User: The target is the bacterial DNA-binding protein HU: MNKTELVNAMLEKMPEGTTKKTAEAALNAFVDTVTETLASKEEIALTGFGSFKVSERKARTGRNPQTGETMQIAASTVPGFKAGKKLKDAVNGK
The starting design is a 72-residue minibinder: SIEEKFKLFEKSAKEFMAAPSKETFKQTVDLYDYLYSAGASKEIREDAFIQGTFVSIVADANGYHFFPDDDQ

Modelled complex:
């Protein structure tokens, strides 16, 4: 599911009369807030869902899955999500 | 190109979520990290982050670790 698909799915769950533009703005605001919070190395915990935090990545080589050629991955700090138990259980049909 | 790598990321992420494996997980994470380290546009990084969140949910449910220092 990409950003556009997520906006459309969110819109279906929002109150009647909510516009697609409003739903898109809500998602953009969430992503911006998470990004800014993680840029300061602060975690975001959503109890019962999971947490957003950063991962420090060392420089390494990867492989291009289409060509098999090596791909250089520079050192970076990347945002990530760690699912909580309740969410993991729901995904597994528990 | 960065756009080409983003398309590969989307394909790899979809394949992983449909049939989780170590190989597709590693491919997906490598492409995700490449996009961030190579200076992809804000739009690409944000879309990759959203899709990467879904990947992480499936990964965590299947015992794959996006955070390499995570154990227990």
């Amino acid at each position: 599911m990409n950003k556009t698909e997520l906006v459309n799915a969110m819109l279906e769950k929002m109150p009647e009369g909510t516009t697609k533009k409003t739903a898109e703005a809500a998602l953009n605001a969430f992503v911006d807030t998470v990004t800014e919070t993680l840029a300061s190395k602060e975690e975001i915990a959503l109890t019962g869902f999971g947490s957003f935090k950063v991962s420090e990545r060392k420089a390494r080589t990867g492989r291009n899955p289409q060509t098999g050629e090596t791909m250089q991955i520079a050192a970076s700090t990347v945002p990530g999500f760690k699912a909580g138990k309740k969410l993991k259980d729901a995904v597994n049909g528990k | 190109s960065i756009e080409e790598k983003f398309k590969l990321f989307e394909k790899s992420a979809k394949e992983f979520m449909a049939a989780p494996s170590k190989e597709t997980f590693k491919q997906t994470v490598d492409l995700y990290d490449y996009l961030y380290s190579a200076g992809a546009s804000k739009e690409i990084r944000e879309d990759a982050f959203i899709q990467g969140t879904f990947v992480s949910i499936v990964a965590d449910a299947n015992g794959y670790h996006f955070f390499p220092d995570d154990d227990q």
Where do they meet?

Advisor: The binder's helix 2 lies along HU's arm, from Arg57 to Pro79. Helix 3 covers a largely hydrophobic surface including HU's Met1, Leu6, Val31, Phe52 and Phe81. Helix 1 touches the arm's tip, and the binder's tail meets the target's strands. All structures are computer models, and the effects on binding are predicted from them, not measured.

User: With that design as the template, what does Gln27Arg/Asp71Leu do?

Advisor: Binding is predicted to stay about the same, so the template stands. In helix 2, arginine rests against the target's Pro65 just as glutamine does. Tail position 71 makes no lasting contact with either side chain.

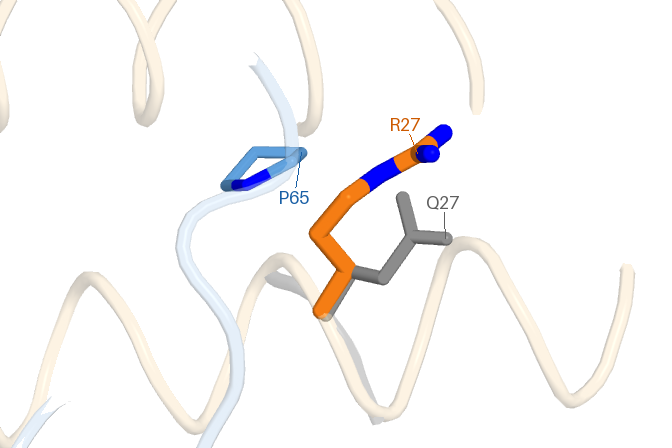
Gln27Arg beside the target's Pro65, with the old side chain gray, the new one orange and target residues blue. Only one of the repeated predictions is pictured each time, with dashes for its possible hydrogen bonds; the description keeps to bonds found in a majority of the models.

User: What about Ala19Asn/Gly52Lys?

Advisor: This mutant is predicted to strengthen binding and becomes the template. Neither loop position 19 nor position 52 in helix 3 steadily touches HU, before or after. The tail shifts, however: the binder's Phe66 leaves the target's Arg57 and Val78, while its Phe67 settles against HU's Arg57 and Arg60. The contacts offer no clear reason for the gain.

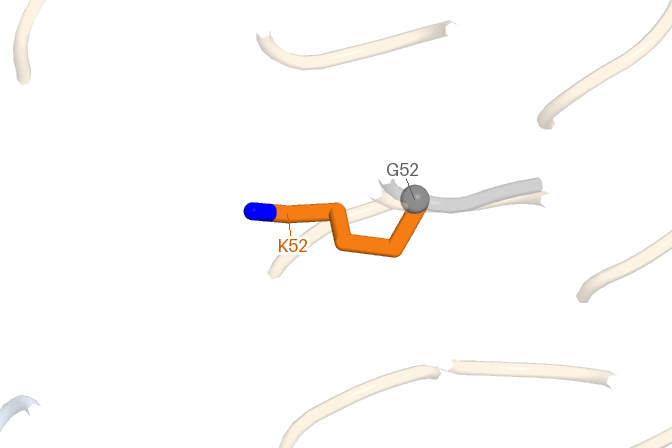
Gly52Lys, with no target residue near enough to draw.

User: And Tyr32Arg/Gln51Asn?

Advisor: It is predicted to weaken binding greatly, and no reliable bound arrangement emerges. In the template, Tyr32 of helix 2 lies against HU's Val78 and hydrogen-bonds to the backbone of its Pro79, while Gln51 of helix 3 touches HU's Met1 and Asn2. Arginine may suit that nonpolar patch poorly, though the shorter asparagine could also contribute.

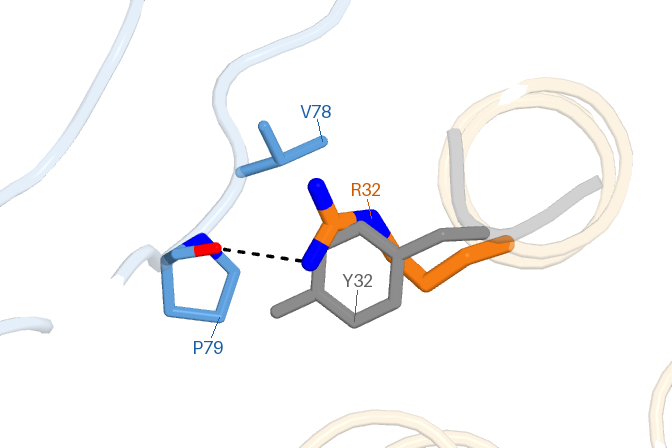
Tyr32Arg with the target's Val78 and Pro79.

User: How does Tyr32Glu/Ser56Thr fare?

Advisor: The pair is predicted to weaken binding sharply. Glu32 only grazes HU's Pro79, losing the Val78 contact and the hydrogen bond. In helix 3, serine and threonine alike just brush the target's Phe81. Both charges fare badly at 32, suggesting that the ring matters, although neither substitution appears alone.

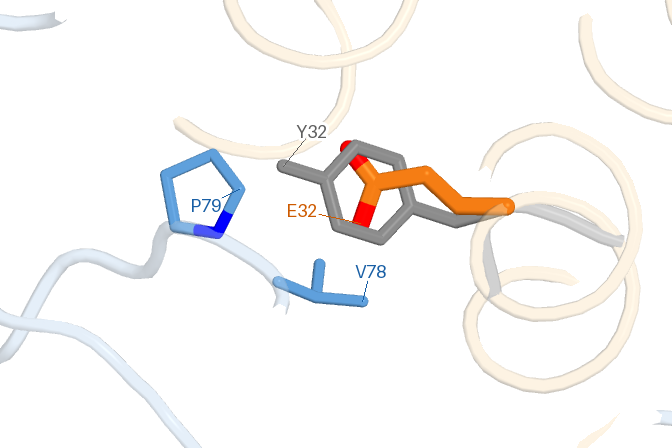
Tyr32Glu with the target's Val78 and Pro79.

User: What happens with Thr24Ile/Asp47Glu?

Advisor: These substitutions are predicted to strengthen binding, and both enter the template. Glu47 in helix 3 keeps aspartate's hydrogen bond to the backbone of HU's Lys3 and now also nestles against that residue, plausibly thanks to its extra methylene. Position 24 in helix 2 has no steady target contact, but isoleucine could help indirectly.

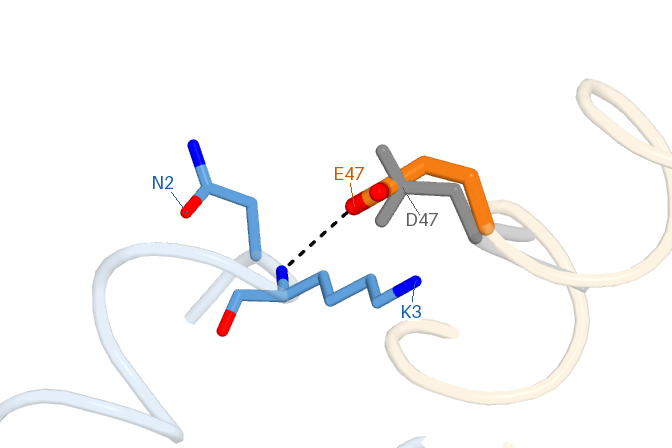
Asp47Glu beside the target's Asn2 and Lys3.

User: What does Asp30Lys/Phe54Val do?

Advisor: It is predicted to weaken binding substantially. Lys30 in helix 2 still touches HU's Ile73, but trades aspartate's salt bridge with the target's Arg60 for a hydrogen bond to the backbone of its Thr61. In helix 3, the small Val54 no longer reaches HU's Met1 and Leu6. Either the charge reversal or the lost hydrophobic contact could be responsible.

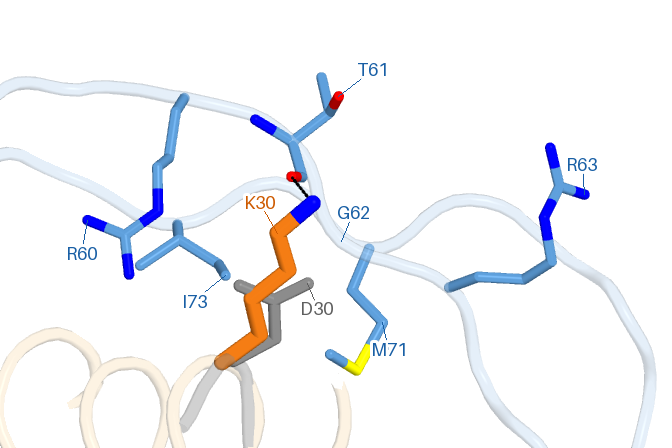
Asp30Lys among target residues including Arg60, Thr61 and Ile73.

User: And Lys5Ser/Asp33Trp?

Advisor: This mutant is predicted to weaken binding by a wide margin. Asp33 in helix 2 forms salt bridges with HU's Arg57 and Arg60. Tryptophan touches both, and the target's Val78 too, but cannot balance their charge. In helix 1, Ser5 loses lysine's contact with HU's Met71. The added bulk apparently cannot repay these losses.

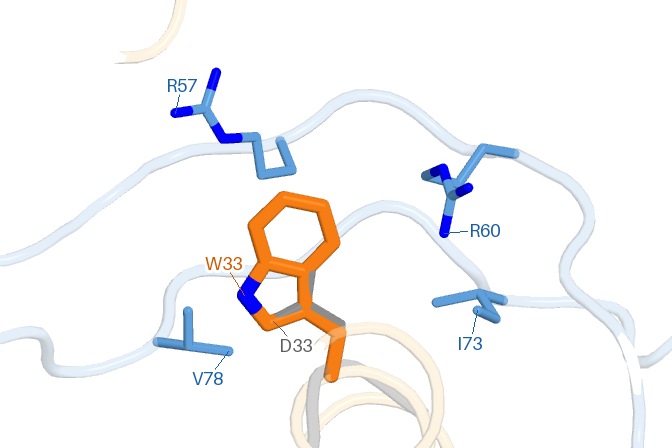
Asp33Trp with the target's Arg57, Arg60, Ile73 and Val78.

User: What about Phe67His/Asp70Glu?

Advisor: These tail substitutions are predicted to weaken binding. His67 gives up phenylalanine's contacts with HU's Arg57 and Arg60, perhaps because a smaller, more polar ring sits less well against arginines. Glu70 loses aspartate's salt bridge with the target's Lys82 and merely skims its Glu56 and Arg57.

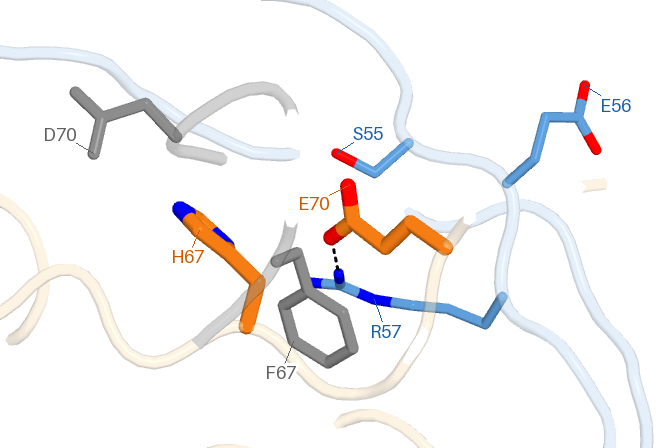
Phe67His/Asp70Glu near the target's Ser55, Glu56 and Arg57, with the old binder laid onto the new pose.

User: How about Asp33Gln/Phe49Glu?

Advisor: The combination is predicted to weaken binding severely, with no dependable placement on HU. Neutral glutamine cannot form Asp33's salt bridges to the target's arginines. The template's Phe49, in helix 3, sits against HU's Val34, Phe52 and Pro79, where burying a carboxylate would probably be costly.

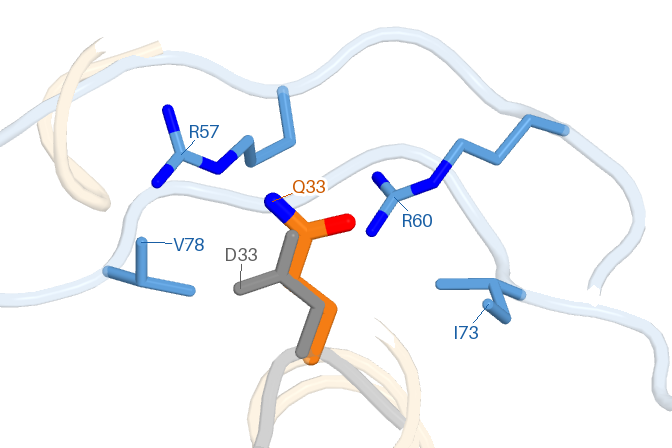
Asp33Gln, laid onto the template's pose, near the target's Arg57, Arg60, Ile73 and Val78.

User: What is the effect of Tyr36Ile/Gln51Phe?

Advisor: It is predicted to weaken binding considerably. Tyr36 in helix 2 spans HU's Val78 and Pro79, whereas isoleucine reaches only Val78. Phe51 touches the target's Asn2 as glutamine does, but is a less natural partner for a polar residue. Lost reach at 36, lost polarity at 51, or both may matter.

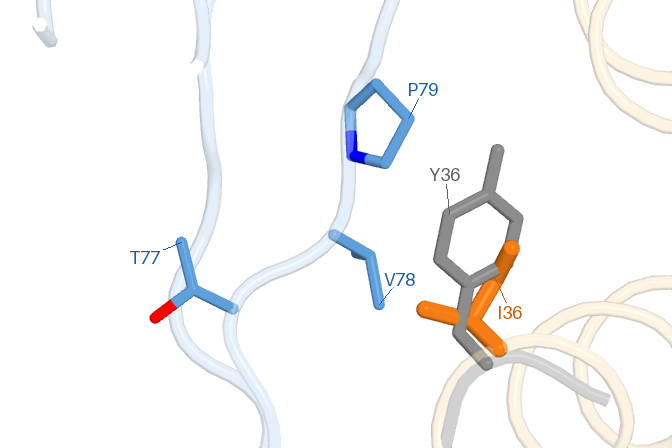
Tyr36Ile beside the target's Thr77, Val78 and Pro79.

User: And Glu46Asp/Glu47Ile?

Advisor: This helix 3 mutant is predicted to weaken binding. Asp46, like glutamate, touches HU's Val31 and keeps a negative charge near its Asp32. Ile47 loses both the hydrogen bond and the close contact with the target's Lys3, while the binder's Gln51 and Phe54 slip off HU's Asn2 and Met1, respectively. A looser hold on the target's N-terminus is a likely explanation.

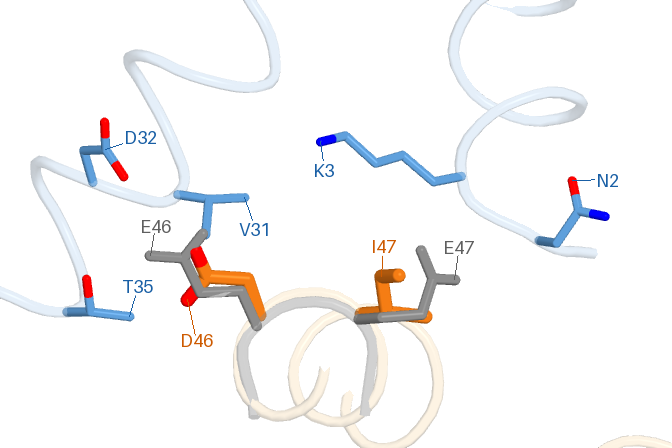
Glu46Asp/Glu47Ile with target residues including Lys3, Val31 and Asp32.

User: What does Glu46Met/Asp60Ala do?

Advisor: Together they are predicted to weaken binding. Met46 removes the like-charge pairing with HU's Asp32 and touches its Lys3 as well as Val31. Further along helix 3, Ala60 still meets the target's Lys88 but loses aspartate's contact with HU's Ala83, including a hydrogen bond to its backbone. That loss may outweigh any benefit at 46.

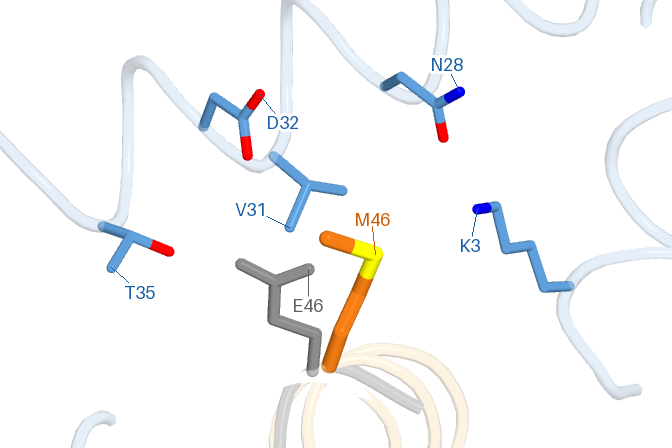
Glu46Met among target residues including Lys3, Val31 and Asp32.

User: What about Phe54Tyr/Phe67Gln?

Advisor: This pair is predicted to weaken binding markedly. Tyr54 keeps HU's Met1 but loses its Leu6, possibly because the hydroxyl fits that hydrophobic spot poorly. Gln67 leaves both target arginines, although the binder's Phe66 moves against HU's Arg60.

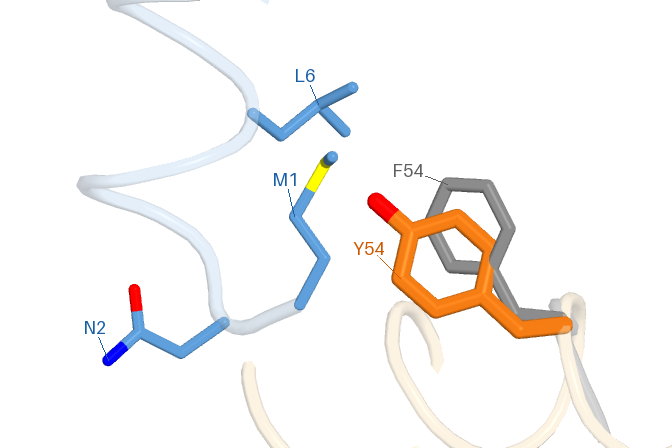
Phe54Tyr with the target's Met1, Asn2 and Leu6.

User: How does Asp33Gly/Tyr36Val come out?

Advisor: It is predicted to weaken binding drastically, and the modelled complex is too uncertain to read contacts from. Glycine removes the charge facing HU's Arg57 and Arg60, and valine removes the ring covering its Val78 and Pro79. Both also favor helices poorly, so helix 2 itself may suffer.

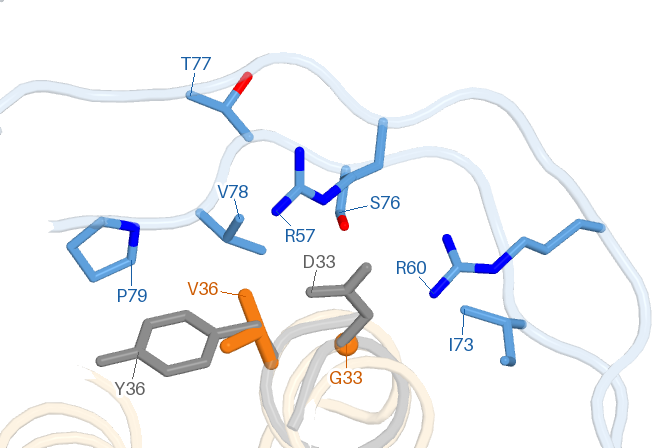
Asp33Gly/Tyr36Val, laid onto the template's pose, near target residues including Arg57, Arg60, Val78 and Pro79.

User: And Leu8Ser/Tyr34His?

Advisor: The mutant is predicted to weaken binding heavily. Leu8 in helix 1 leans on HU's Pro65 and Gln66, whereas serine only brushes the target's Asn64 and Gln66. His34 in helix 2 retains tyrosine's contact with HU's Met71 and adds its Ile73, but the binder's Lys5 lets go of Met71. The arm's tip may need a more hydrophobic surface to rest on.

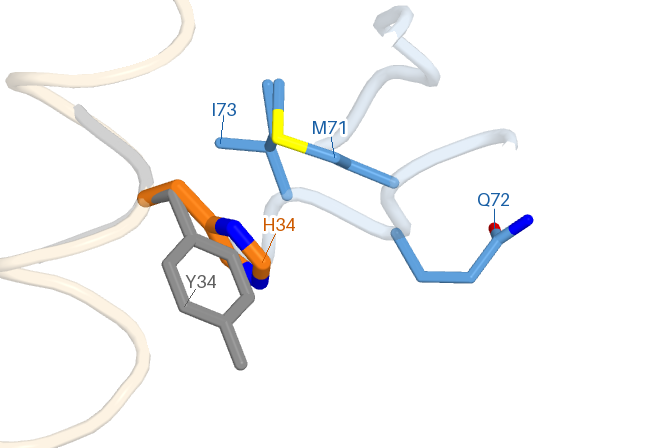
Tyr34His beside the target's Met71, Gln72 and Ile73.

User: What happens with Asp60Met/Phe67Val?

Advisor: These are predicted to weaken binding a great deal. Met60 touches HU's Lys82 as well as its Ala83 and Lys88, but lacks aspartate's hydrogen bond to the Ala83 backbone. Val67 loses both target arginines, as histidine and glutamine do. Other tail residues find new contacts, apparently without compensating.

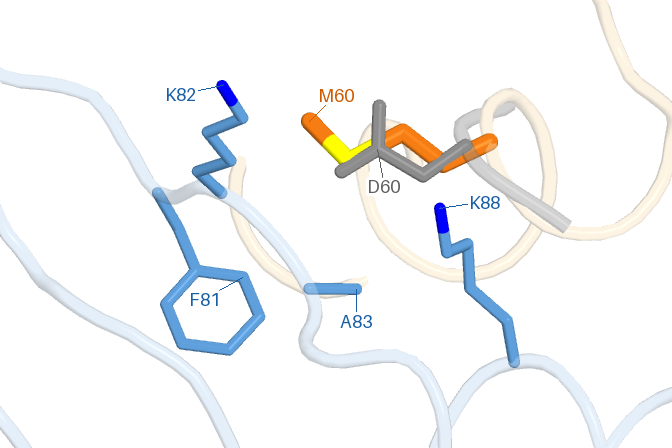
Asp60Met with the target's Phe81, Lys82, Ala83 and Lys88.

User: What about Phe66Ser/Asp70Gly?

Advisor: This mutant is predicted to strengthen binding and becomes the template. Tail position 66 has no steady target contact before or after, and Gly70 gives up the salt bridge with HU's Lys82, so their own contacts do not explain the gain. A more flexible tail might settle better: in this model, the binder's Asp71 forms salt bridges with HU's Lys53 and Arg57.

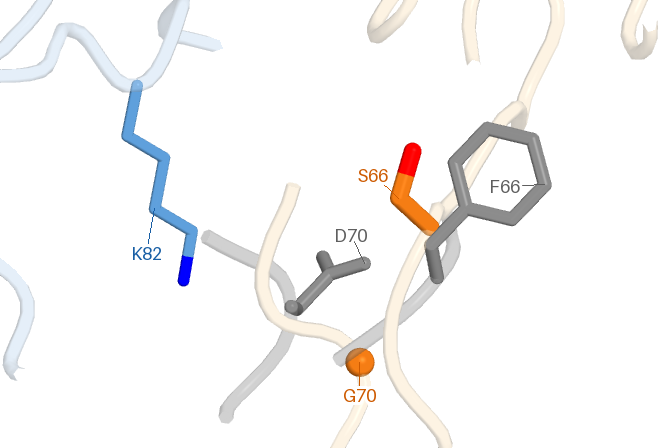
Phe66Ser/Asp70Gly with the target's Lys82.

User: Which design is best overall?

Advisor: That one, carrying Ala19Asn/Thr24Ile/Asp47Glu/Gly52Lys/Phe66Ser/Asp70Gly. It is predicted to bind far more strongly than the start, with a confidently modelled interface.
Its sequence is: SIEEKFKLFEKSAKEFMANPSKEIFKQTVDLYDYLYSAGASKEIREEAFIQKTFVSIVADANGYHSFPDGDQ

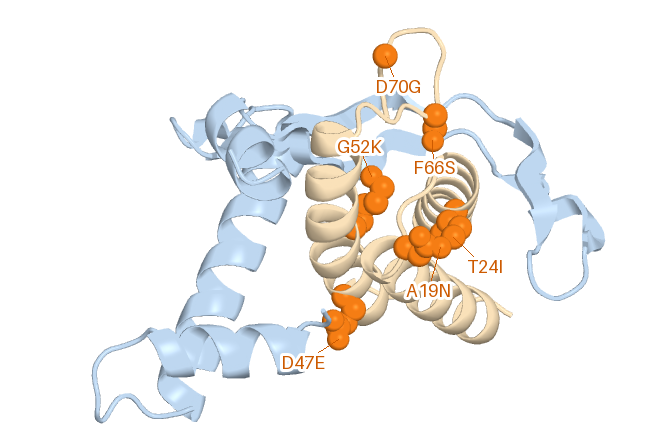
The final complex, with the target pale blue, the binder pale orange and side chains that differ from the start as orange spheres.

User: So what does HU want from a binder?

Advisor: The substitutions come in pairs, so individual preferences are inferences. Along helix 2, the predictions favor acidic residues at 30 and 33 for HU's Arg57 and Arg60, and tyrosines at 32 and 36 over its Val78 and Pro79. They also favor the binder's Leu8 and Tyr34 at the arm's tip, and Phe67 against the same arginines.

Along helix 3, they favor phenylalanines at 49 and 54 on the hydrophobic surface, supported by the binder's unvaried Ile50 and Ile57. Glu47 and Asp60 suit the target's backbone at Lys3 and Ala83, and Gln51 suits its Asn2. Binder positions 66 and 70 accept small residues.

The predictions argue against neutralizing or reversing the charges facing the arginines, putting charge on the hydrophobic patches, shrinking the contacting aromatic rings, or trading hydrogen bonds to HU's backbone for nonpolar contact.